The starting design is a nanobody (VHH) set against the abasic site processing protein from Magnetospirillum, which it touches with all three CDR loops and a little of its framework. Structure prediction supplies every pose and outcome here; nothing has been measured.

The target sequence is: MCSRFQQLGRRVNPTDFATILLAGGDGRMRWGLTVDWDRRPLINARAETLGQKPTFRRLLGNRLVIPADLWWEWRDARRYRLGLDSGLAMGFAGLFDGECFTIVTRPALSALAAIHDRMPVVLGEKAQADWLAGGDVATLLAQPDLAYRADACDPVPAQGELF

The starting nanobody is: EVQLQASGGGFVQPGGSLRLSCAASGSSDIDYSVGWFRQAPGKEREFVSAISSNFETGSYYADSVKGRFTISRDNSKNTVYLQMNSLRAEDTATYYCAPAFLFLSRSLSAYWGQGTQVTVSS

Co-folded model of the target and the binder:
């Protein structure tokens, strides 16, 4: 599960505000949808079931893109930084409700699956435009994979600032 | 609150060279990708070049500038440079630097600082 990413050099945790891109321009929204049936915010939405889950089905017209430098995952008490092999910023697919957003996720690609079984849906430049215009989810998920890189991070100081 | 300032523009003859600088205001490090964009009067802003800061340094160029422009980064000065060689009249534009969200080059973003004018004319 994607639960932490970096945007413009700053860490973004669940419930933080982040820059988001809409079809009409940019804005800021809070990470995590509020729902009546769960006290925890919904920070991810599985792409495989967006059309089946009522919470996300009604939001398929509410699309945004989240710019991200990288995201983090944990495996065996090690933290990994994940991003494009190019090192350039990513655009995550997202949905919103009011002023809150959720990140659309997918099964991790084989190169990343050894670290974690899920990843954000990362959209290339043209796919971002198609997503924002309401493009078909299955078609967008079938696009060729981007090249990813994962690096184990150096040990974190005892301050615990990454948790 | 990212503010990037472009500088180094000027007048130059066709075939000439110019180097632009992009620096962050304040004490913030530039640990994200930076892009150069340009806008000529009456035209849309277009992507010129980008340099990554994640993992390893990589450089990217629009087809119209490949082989003539070189982007570089000096981390000790927290500055990104655009070396422009073999300048042509069509390179005349206001040049901007901004965080390089490759898809943002089509949308107006609040991240633009003031640009620097480059004029190529005989």
């Amino acid at each position: 599960m994607c639960s932490r990413f970096q945007q413009l050099g700053r860490r973004v945790n669940p419930t933080d505000f982040a820059t988001i891109l809409l079809a009409g321009g940019d804005g800021r929204m809070r990470w995590g949808l509020t729902v009546d049936w769960d006290r925890r915010p919904l920070i991810n939405a599985r792409a495989e079931t967006l059309g089946q889950k009522p919470t996300f089905r009604r939001l398929l017209g509410n699309r945004l893109v989240i710019p991200a430098d990288l995201w983090w995952e944990w495996r065996d008490a090690r933290r990994y930084r994940l991003g494009l092999d190019s090192g350039l910023a990513m655009g995550f697919a997202g949905l919103f409700d009011g002023e809150c957003f959720t990140i659309v996720t997918r099964p991790a690609l084989s190169a990343l699956a050894a670290i974690h079984d899920r990843m954000p849906v990362v959209l290339g430049e043209k796919a971002q435009a198609d997503w924002l215009a309401g493009g078909d989810v299955a078609t967008l998920l079938a696009q060729p994979d981007l090249a990813y890189r994962a690096d184990a991070c150096d040990p974190v100081p005892a301050q615990g600032e990454l948790f | 609150e990212v503010q990037l300032q472009a500088s180094g523009g000027g007048f130059v003859q066709p075939g000439g060279s110019l180097r632009l600088s992009c620096a962050a205001s304040g004490s913030s490090d530039i640990d994200y990708s930076v892009g150069w964009f340009r806008q000529a009067p009456g035209k849309e802003r277009e992507f010129v070049s980008a340099i990554s800061s994640n993992f390893e340094t990589g450089s990217y160029y629009a087809d119209s500038v490949k082989g003539r422009f070189t982007i570089s980064r000096d981390n000790s000065k927290n500055t990104v440079y655009l070396q422009m060689n073999s300048l042509r009249a069509e390179d005349t534009a206001t040049y901007y630097c901004a965080p390089a969200f490759l898809f943002l080059s089509r949308s107006l973003s609040a991240y633009w600082g003031q640009g620097t004018q480059v004029t190529v004319s005989s």

Residues are numbered sequentially along each chain, not by an antibody scheme, and mutations are always in the binder.

Much of the interface gathers around the target's loop from D85 to A89. The binder's S33, N54 and Y60 hydrogen bond to that loop's backbone, and S52 lies against target G87. In CDR2, F55 rests on the target's R81 to G83, R149 and D151, while E56 forms a salt bridge with target R149. Elsewhere, the binder's V2, Y32, P99 and F101 surround target L8, and Y111 hydrogen bonds to target T19. Each mutant is compared with the working design, the best one so far.

The S33E/P99K variant is predicted to bind the target far worse. In CDR1, S33 donates a hydrogen bond to the backbone of target G87, and in CDR3, P99 touches target L8. The mutant has no reliable pose, so its contacts are unknown, but long, charged side chains plausibly fit poorly in both close quarters.

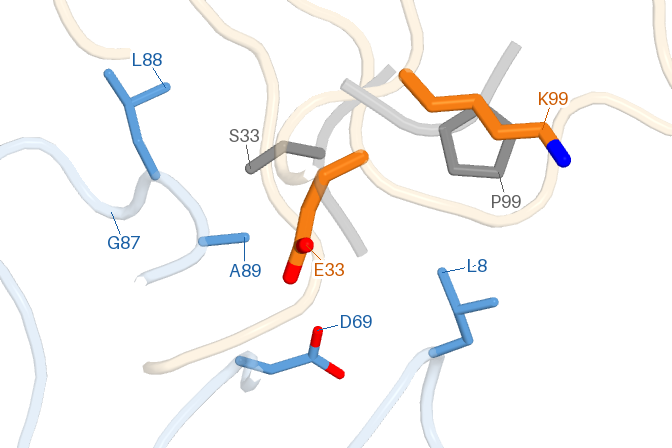
S33E/P99K near target L8 and G87, with old side chains gray, new ones orange and target residues blue. Only one of the repeated predictions is pictured each time, with dashes for its possible hydrogen bonds; only those that persist from model to model count as bonds in the text.

With S52Y/N54L/E56Y/L102M in place, predicted binding is far weaker, and no dependable pose emerges. The mutations put a ring where S52 meets target G87, and remove the groups with which N54 bonds to the target's backbone and E56 pairs with target R149. L102, in CDR3, has no steady contact to lose. Any of the CDR2 changes could be responsible.

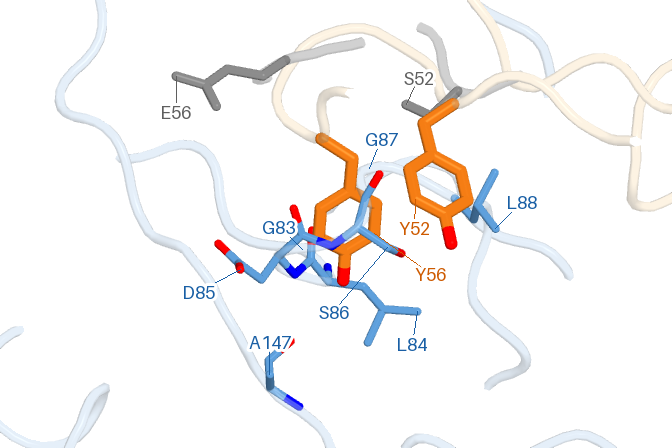
E56Y and S52Y, laid onto the working design's pose, near target D85, S86 and G87.

In a word, the prediction for S52E/E56N is worse, and by a wide margin. Again the complex cannot be placed with confidence. Glutamate probably crowds the target loop at G87, and neutral asparagine cannot keep the salt bridge to target R149.

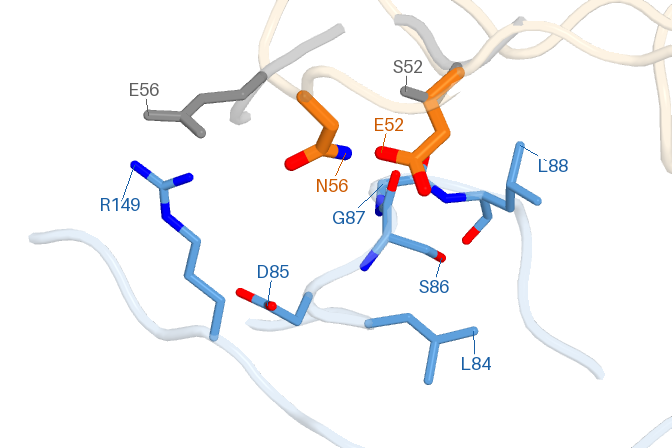
E56N and S52E, laid onto the working design's pose, near target G87 and R149.

The next change is D31T/G58K, and the modelled hold on the target is much tighter. Position 31 in CDR1 only grazes the target before and after. G58 in CDR2 has no steady contact, but K58 forms a salt bridge with target D85 and hydrogen bonds to its backbone. That new pairing likely outweighs the nearby positive charge of target R149 and some lost packing by the binder's F55 and E56, though neither mutation is tested alone. This becomes the working design.

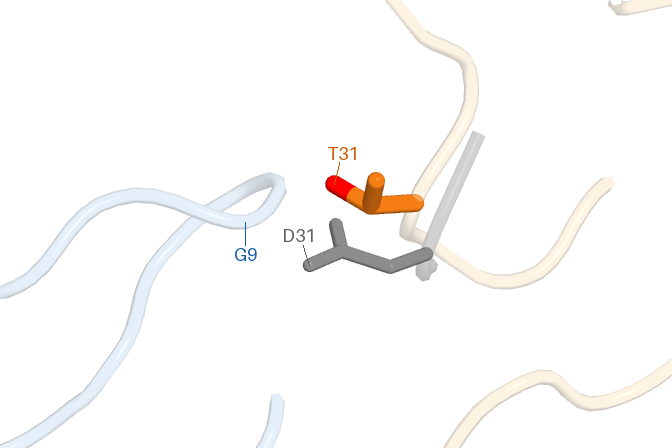
D31T beside target G9.

The expected consequence of T31W/F55Y/E56K/R106K is greatly weakened binding, with no trustworthy pose. E56K turns the partner of target R149 into a like charge, making it a natural suspect. However, the mutant also adds bulk near target G9, adds a hydroxyl to the ring lying on target G83, and alters CDR3's R106, which pairs with target E125.

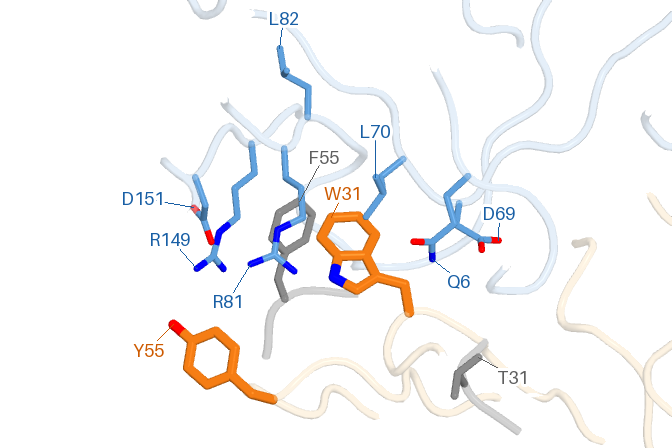
F55Y and T31W, laid onto the working design's pose, near target Q6, R81 and D151.

The F101Y/L104G variant probably binds about as well as the working design. In CDR3, Y101 keeps the ring's contacts with target P67 and A89 and trades target L21 for L8. G104 gives up leucine's contact with target Q128 and only brushes E125. Both changes seem tolerated, but neither is carried forward.

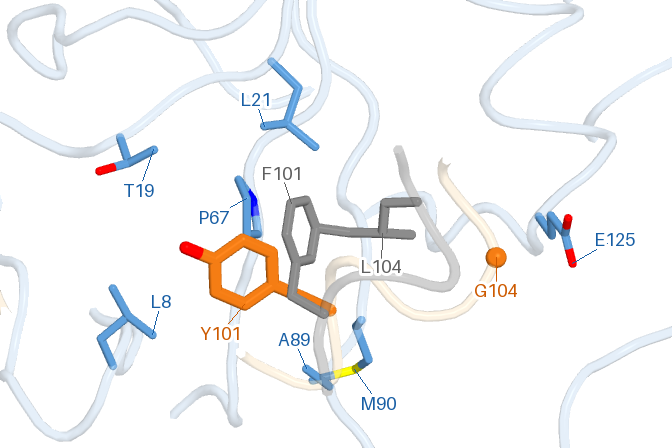
F101Y/L104G near target L8, L21, P67 and E125.

With N54W/A100G in place, binding is predicted to be weaker. Tryptophan lies against target R81, G83 and G87 but loses asparagine's hydrogen bonds to the backbone of target D69 and G87. The binder's S33 also loses its bond to G87, while position 100 in CDR3 makes little contact either way. The large indole may unsettle the fit along this loop.

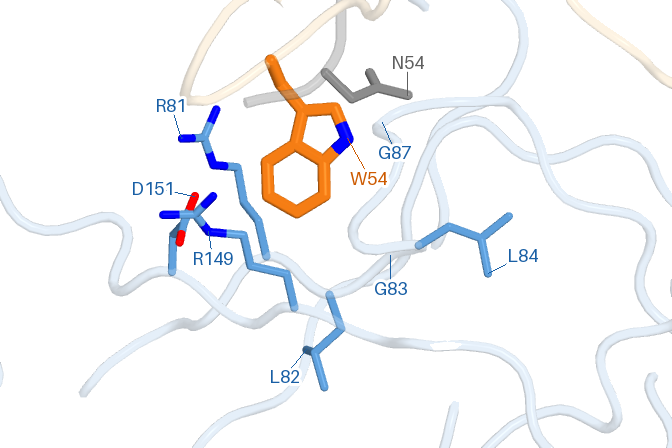
N54W near target R81, G83 and G87.

For N54F/E56D, the one-word prediction is neutral, and the working design stays. F54 also gives up asparagine's hydrogen bonds, but settles against target D69, L70 and G87, and the neighboring F55 regains contact with target L82. D56 keeps the salt bridge to target R149. Well-placed packing can apparently stand in for the hydrogen bonds at position 54.

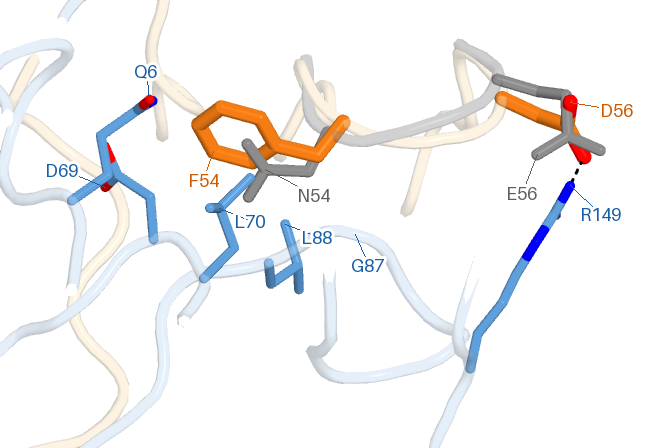
N54F/E56D near target D69, L70, G87 and R149.

Making the change Y32L/L108Y loosens the computed hold. In CDR1, leucine still touches target L8, as tyrosine does. In CDR3, Y108 rests on target L21 and G25, where L108 only skims G25 and D26. The contacts do not explain the decline.

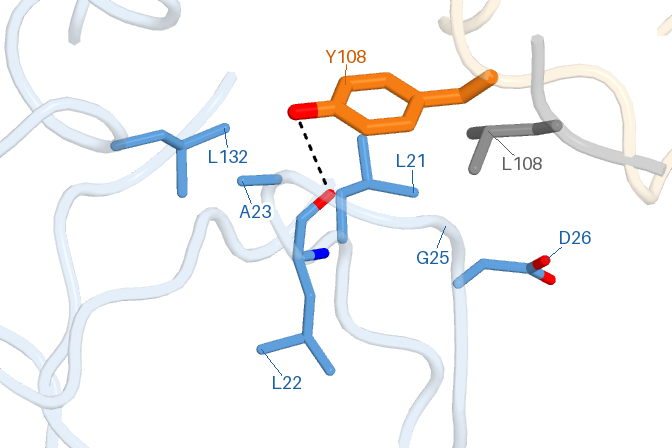
L108Y near target L21, G25 and D26.

The predicted consequence of S52K/Y111D is severely weakened binding, and no credible pose is found. Lysine is another long side chain in the tight spot by target G87. Aspartate replaces a CDR3 ring that covers target L8 and T19, and a small charged group is likely a poor substitute there.

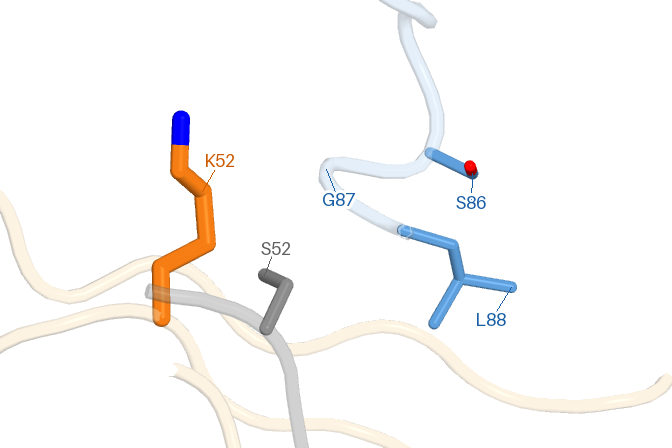
S52K beside target S86, G87 and L88.

The F55V/R106H variant probably binds the target less well. Valine only brushes target R81 and D151, where phenylalanine lies across G83, R149 and D151, and H106 loses arginine's salt bridge to target E125. The binder's S53 gains a backbone hydrogen bond to target G87, but S33 loses its bond there and N54 lets go of target D69. Lost coverage and a lost charge pair could both contribute.

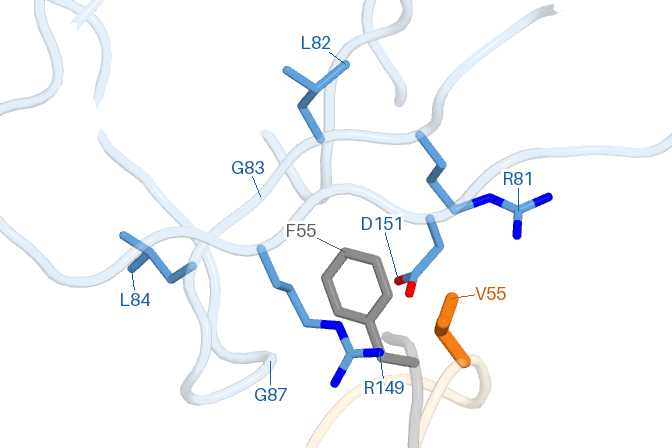
F55V near target R81, G83, R149 and D151.

With Y32F/F55W in place, predicted binding is stronger. F32 keeps the contact with target L8 without the hydroxyl. W55 spreads across target R81, L82, G83, D85, R149 and D151 and hydrogen bonds to the backbone of L84. A broad indole with an NH donor suits this stretch of strand, and probably more than repays what the binder's N54 loses at target D69 and G87. Both mutations join the working design.

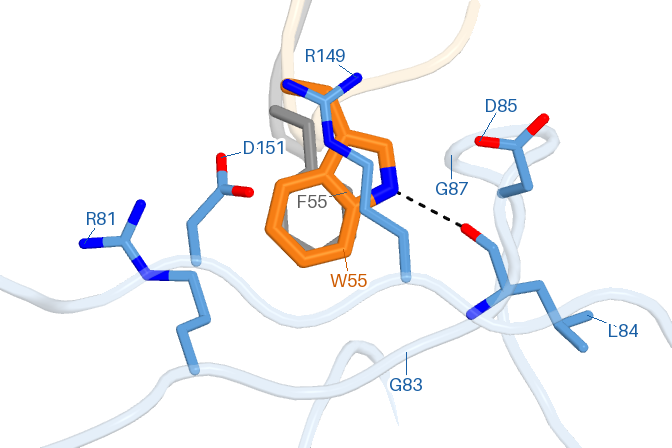
F55W near target R81, G83, L84, R149 and D151.

Summed up briefly, T31S/S53T/W55L/L104V is predicted to be much worse. L55 reaches only target R81, G83 and R149, and cannot hydrogen bond to L84. T53 loses serine's light touch on target G87, V104 moves from target Q128 to L21, and position 31 stays marginal. The binder's S52 and N54 gain hydrogen bonds to the target loop, evidently not enough. Losing the indole is the likeliest cause.

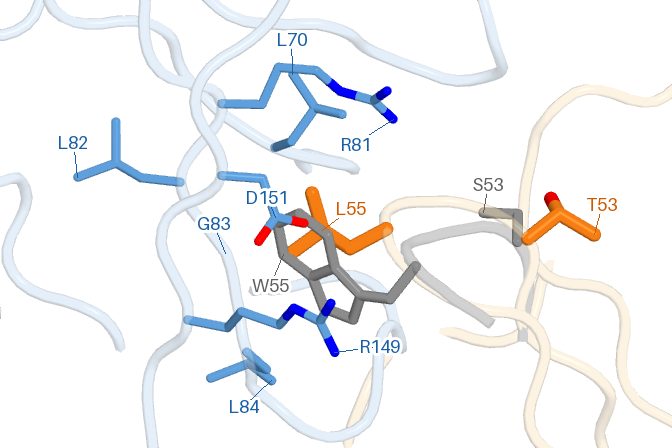
W55L and S53T near target R81, G83, L84 and R149.

The change S52G/F103L/L104V/A110R gives a tighter modelled hold. A110 scarcely reaches target D26, whereas R110 forms a salt bridge and a backbone hydrogen bond with it, and lies against target R28 despite their like charges. Also in CDR3, L103 touches target L88 instead of E125, and V104 meets both E125 and Q128. G52 sits lightly against the target loop, and the binder's S33 moves its hydrogen bond from target G87 to A89. The new charge pair and the extra room at position 52 may both help, but the credit is shared. All four enter the working design.

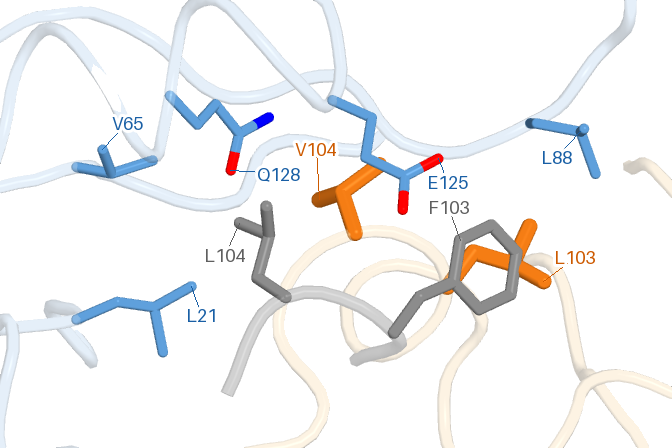
L104V and F103L near target L88, E125 and Q128.

The expected consequence of S33V/A50M/N54Y/V104T is sharply weakened binding. V33 still touches target L88 but cannot make serine's hydrogen bond to A89. Y54 bonds to target Q6 and rests on D69 and L70, but drops the hydrogen bonds to D69 and R81. M50 and T104 make little or no contact, and the binder's Y60, R110 and Y111 lose interactions, although L108 gains some. The damage appears spread across the interface.

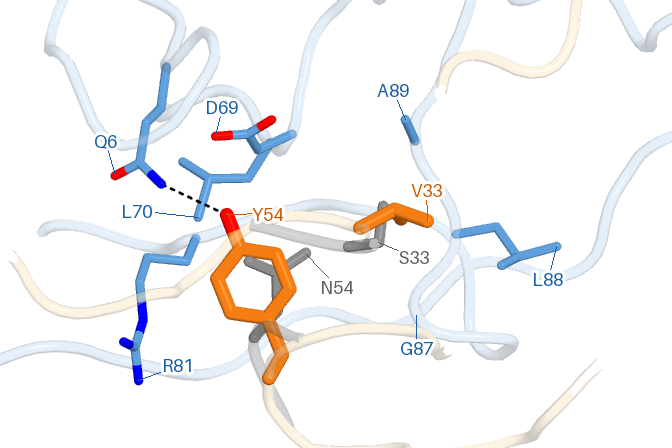
N54Y and S33V near target Q6, D69, L70 and A89.

The N54P/K58R variant is predicted to bind far worse. Proline makes no steady contact, giving up asparagine's links to target D69, L70 and R81, and its rigid ring may distort CDR2. R58 keeps the salt bridge with target D85 but loses lysine's hydrogen bond to that backbone and its contact with S86. Farther away, the binder's S109 and R110 lose hydrogen bonds to target D26.

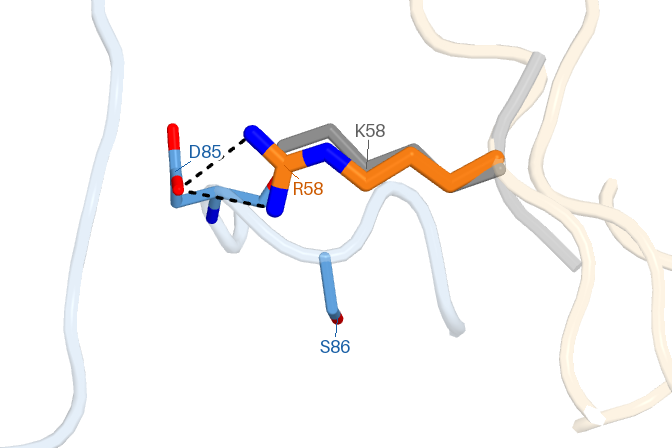
K58R beside target D85 and S86.

With G52L/E56Y/R110F/Y111L in place, computed binding is much weaker, and the pose shifts. L52 presses on target G87 and L88, while the binder's S33 and S53 lose their hydrogen bonds to that loop, consistent with crowding. Y56 and F110 still touch the target but forfeit the salt bridges to its R149 and D26. L111 keeps none of tyrosine's contacts with target L8, T19 and D26.

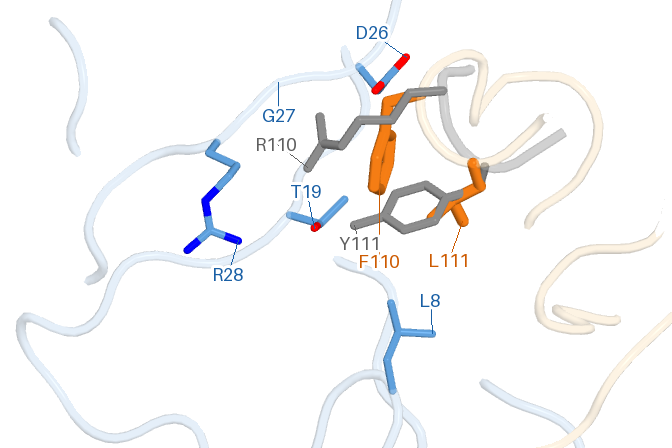
R110F and Y111L near target L8, T19, D26 and R28.

The best design overall carries D31T/Y32F/S52G/F55W/G58K/F103L/L104V/A110R. It is predicted to bind far better than the start, with a confidently modelled interface.

Its sequence is: EVQLQASGGGFVQPGGSLRLSCAASGSSDITFSVGWFRQAPGKEREFVSAIGSNWETKSYYADSVKGRFTISRDNSKNTVYLQMNSLRAEDTATYYCAPAFLLVSRSLSRYWGQGTQVTVSS

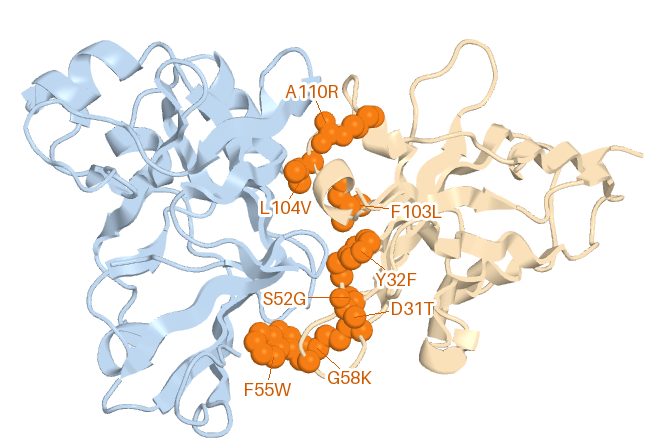
The final complex, with the target pale blue, the binder pale orange and side chains that differ from the start as orange spheres.

Since every mutant combines changes, what this target wants is inferred from patterns. The predictions favor a close fit along the target's D85 to A89 loop, with the binder's S33, S53 and Y60 bonding to its backbone and glycine or serine at binder position 52. Beside it they favor tryptophan at 55, covering the target strand and bonding to L84. Asparagine serves at 54, and phenylalanine is tolerated alongside D56.

They also favor complementary charges: lysine at 58 for target D85, an acid at 56 for target R149, and arginine at 110 for target D26. Around target L8, they favor aromatic rings at binder positions 32, 101 and 111, with Y111 also bonding to target T19. Position 104 appears more forgiving.

The changes to avoid, each seen only in mutants predicted to bind worse, are larger side chains at 52, replacing S33, proline at 54, aliphatic residues at 55, removing the negative charge at 56 and losing the ring at 111.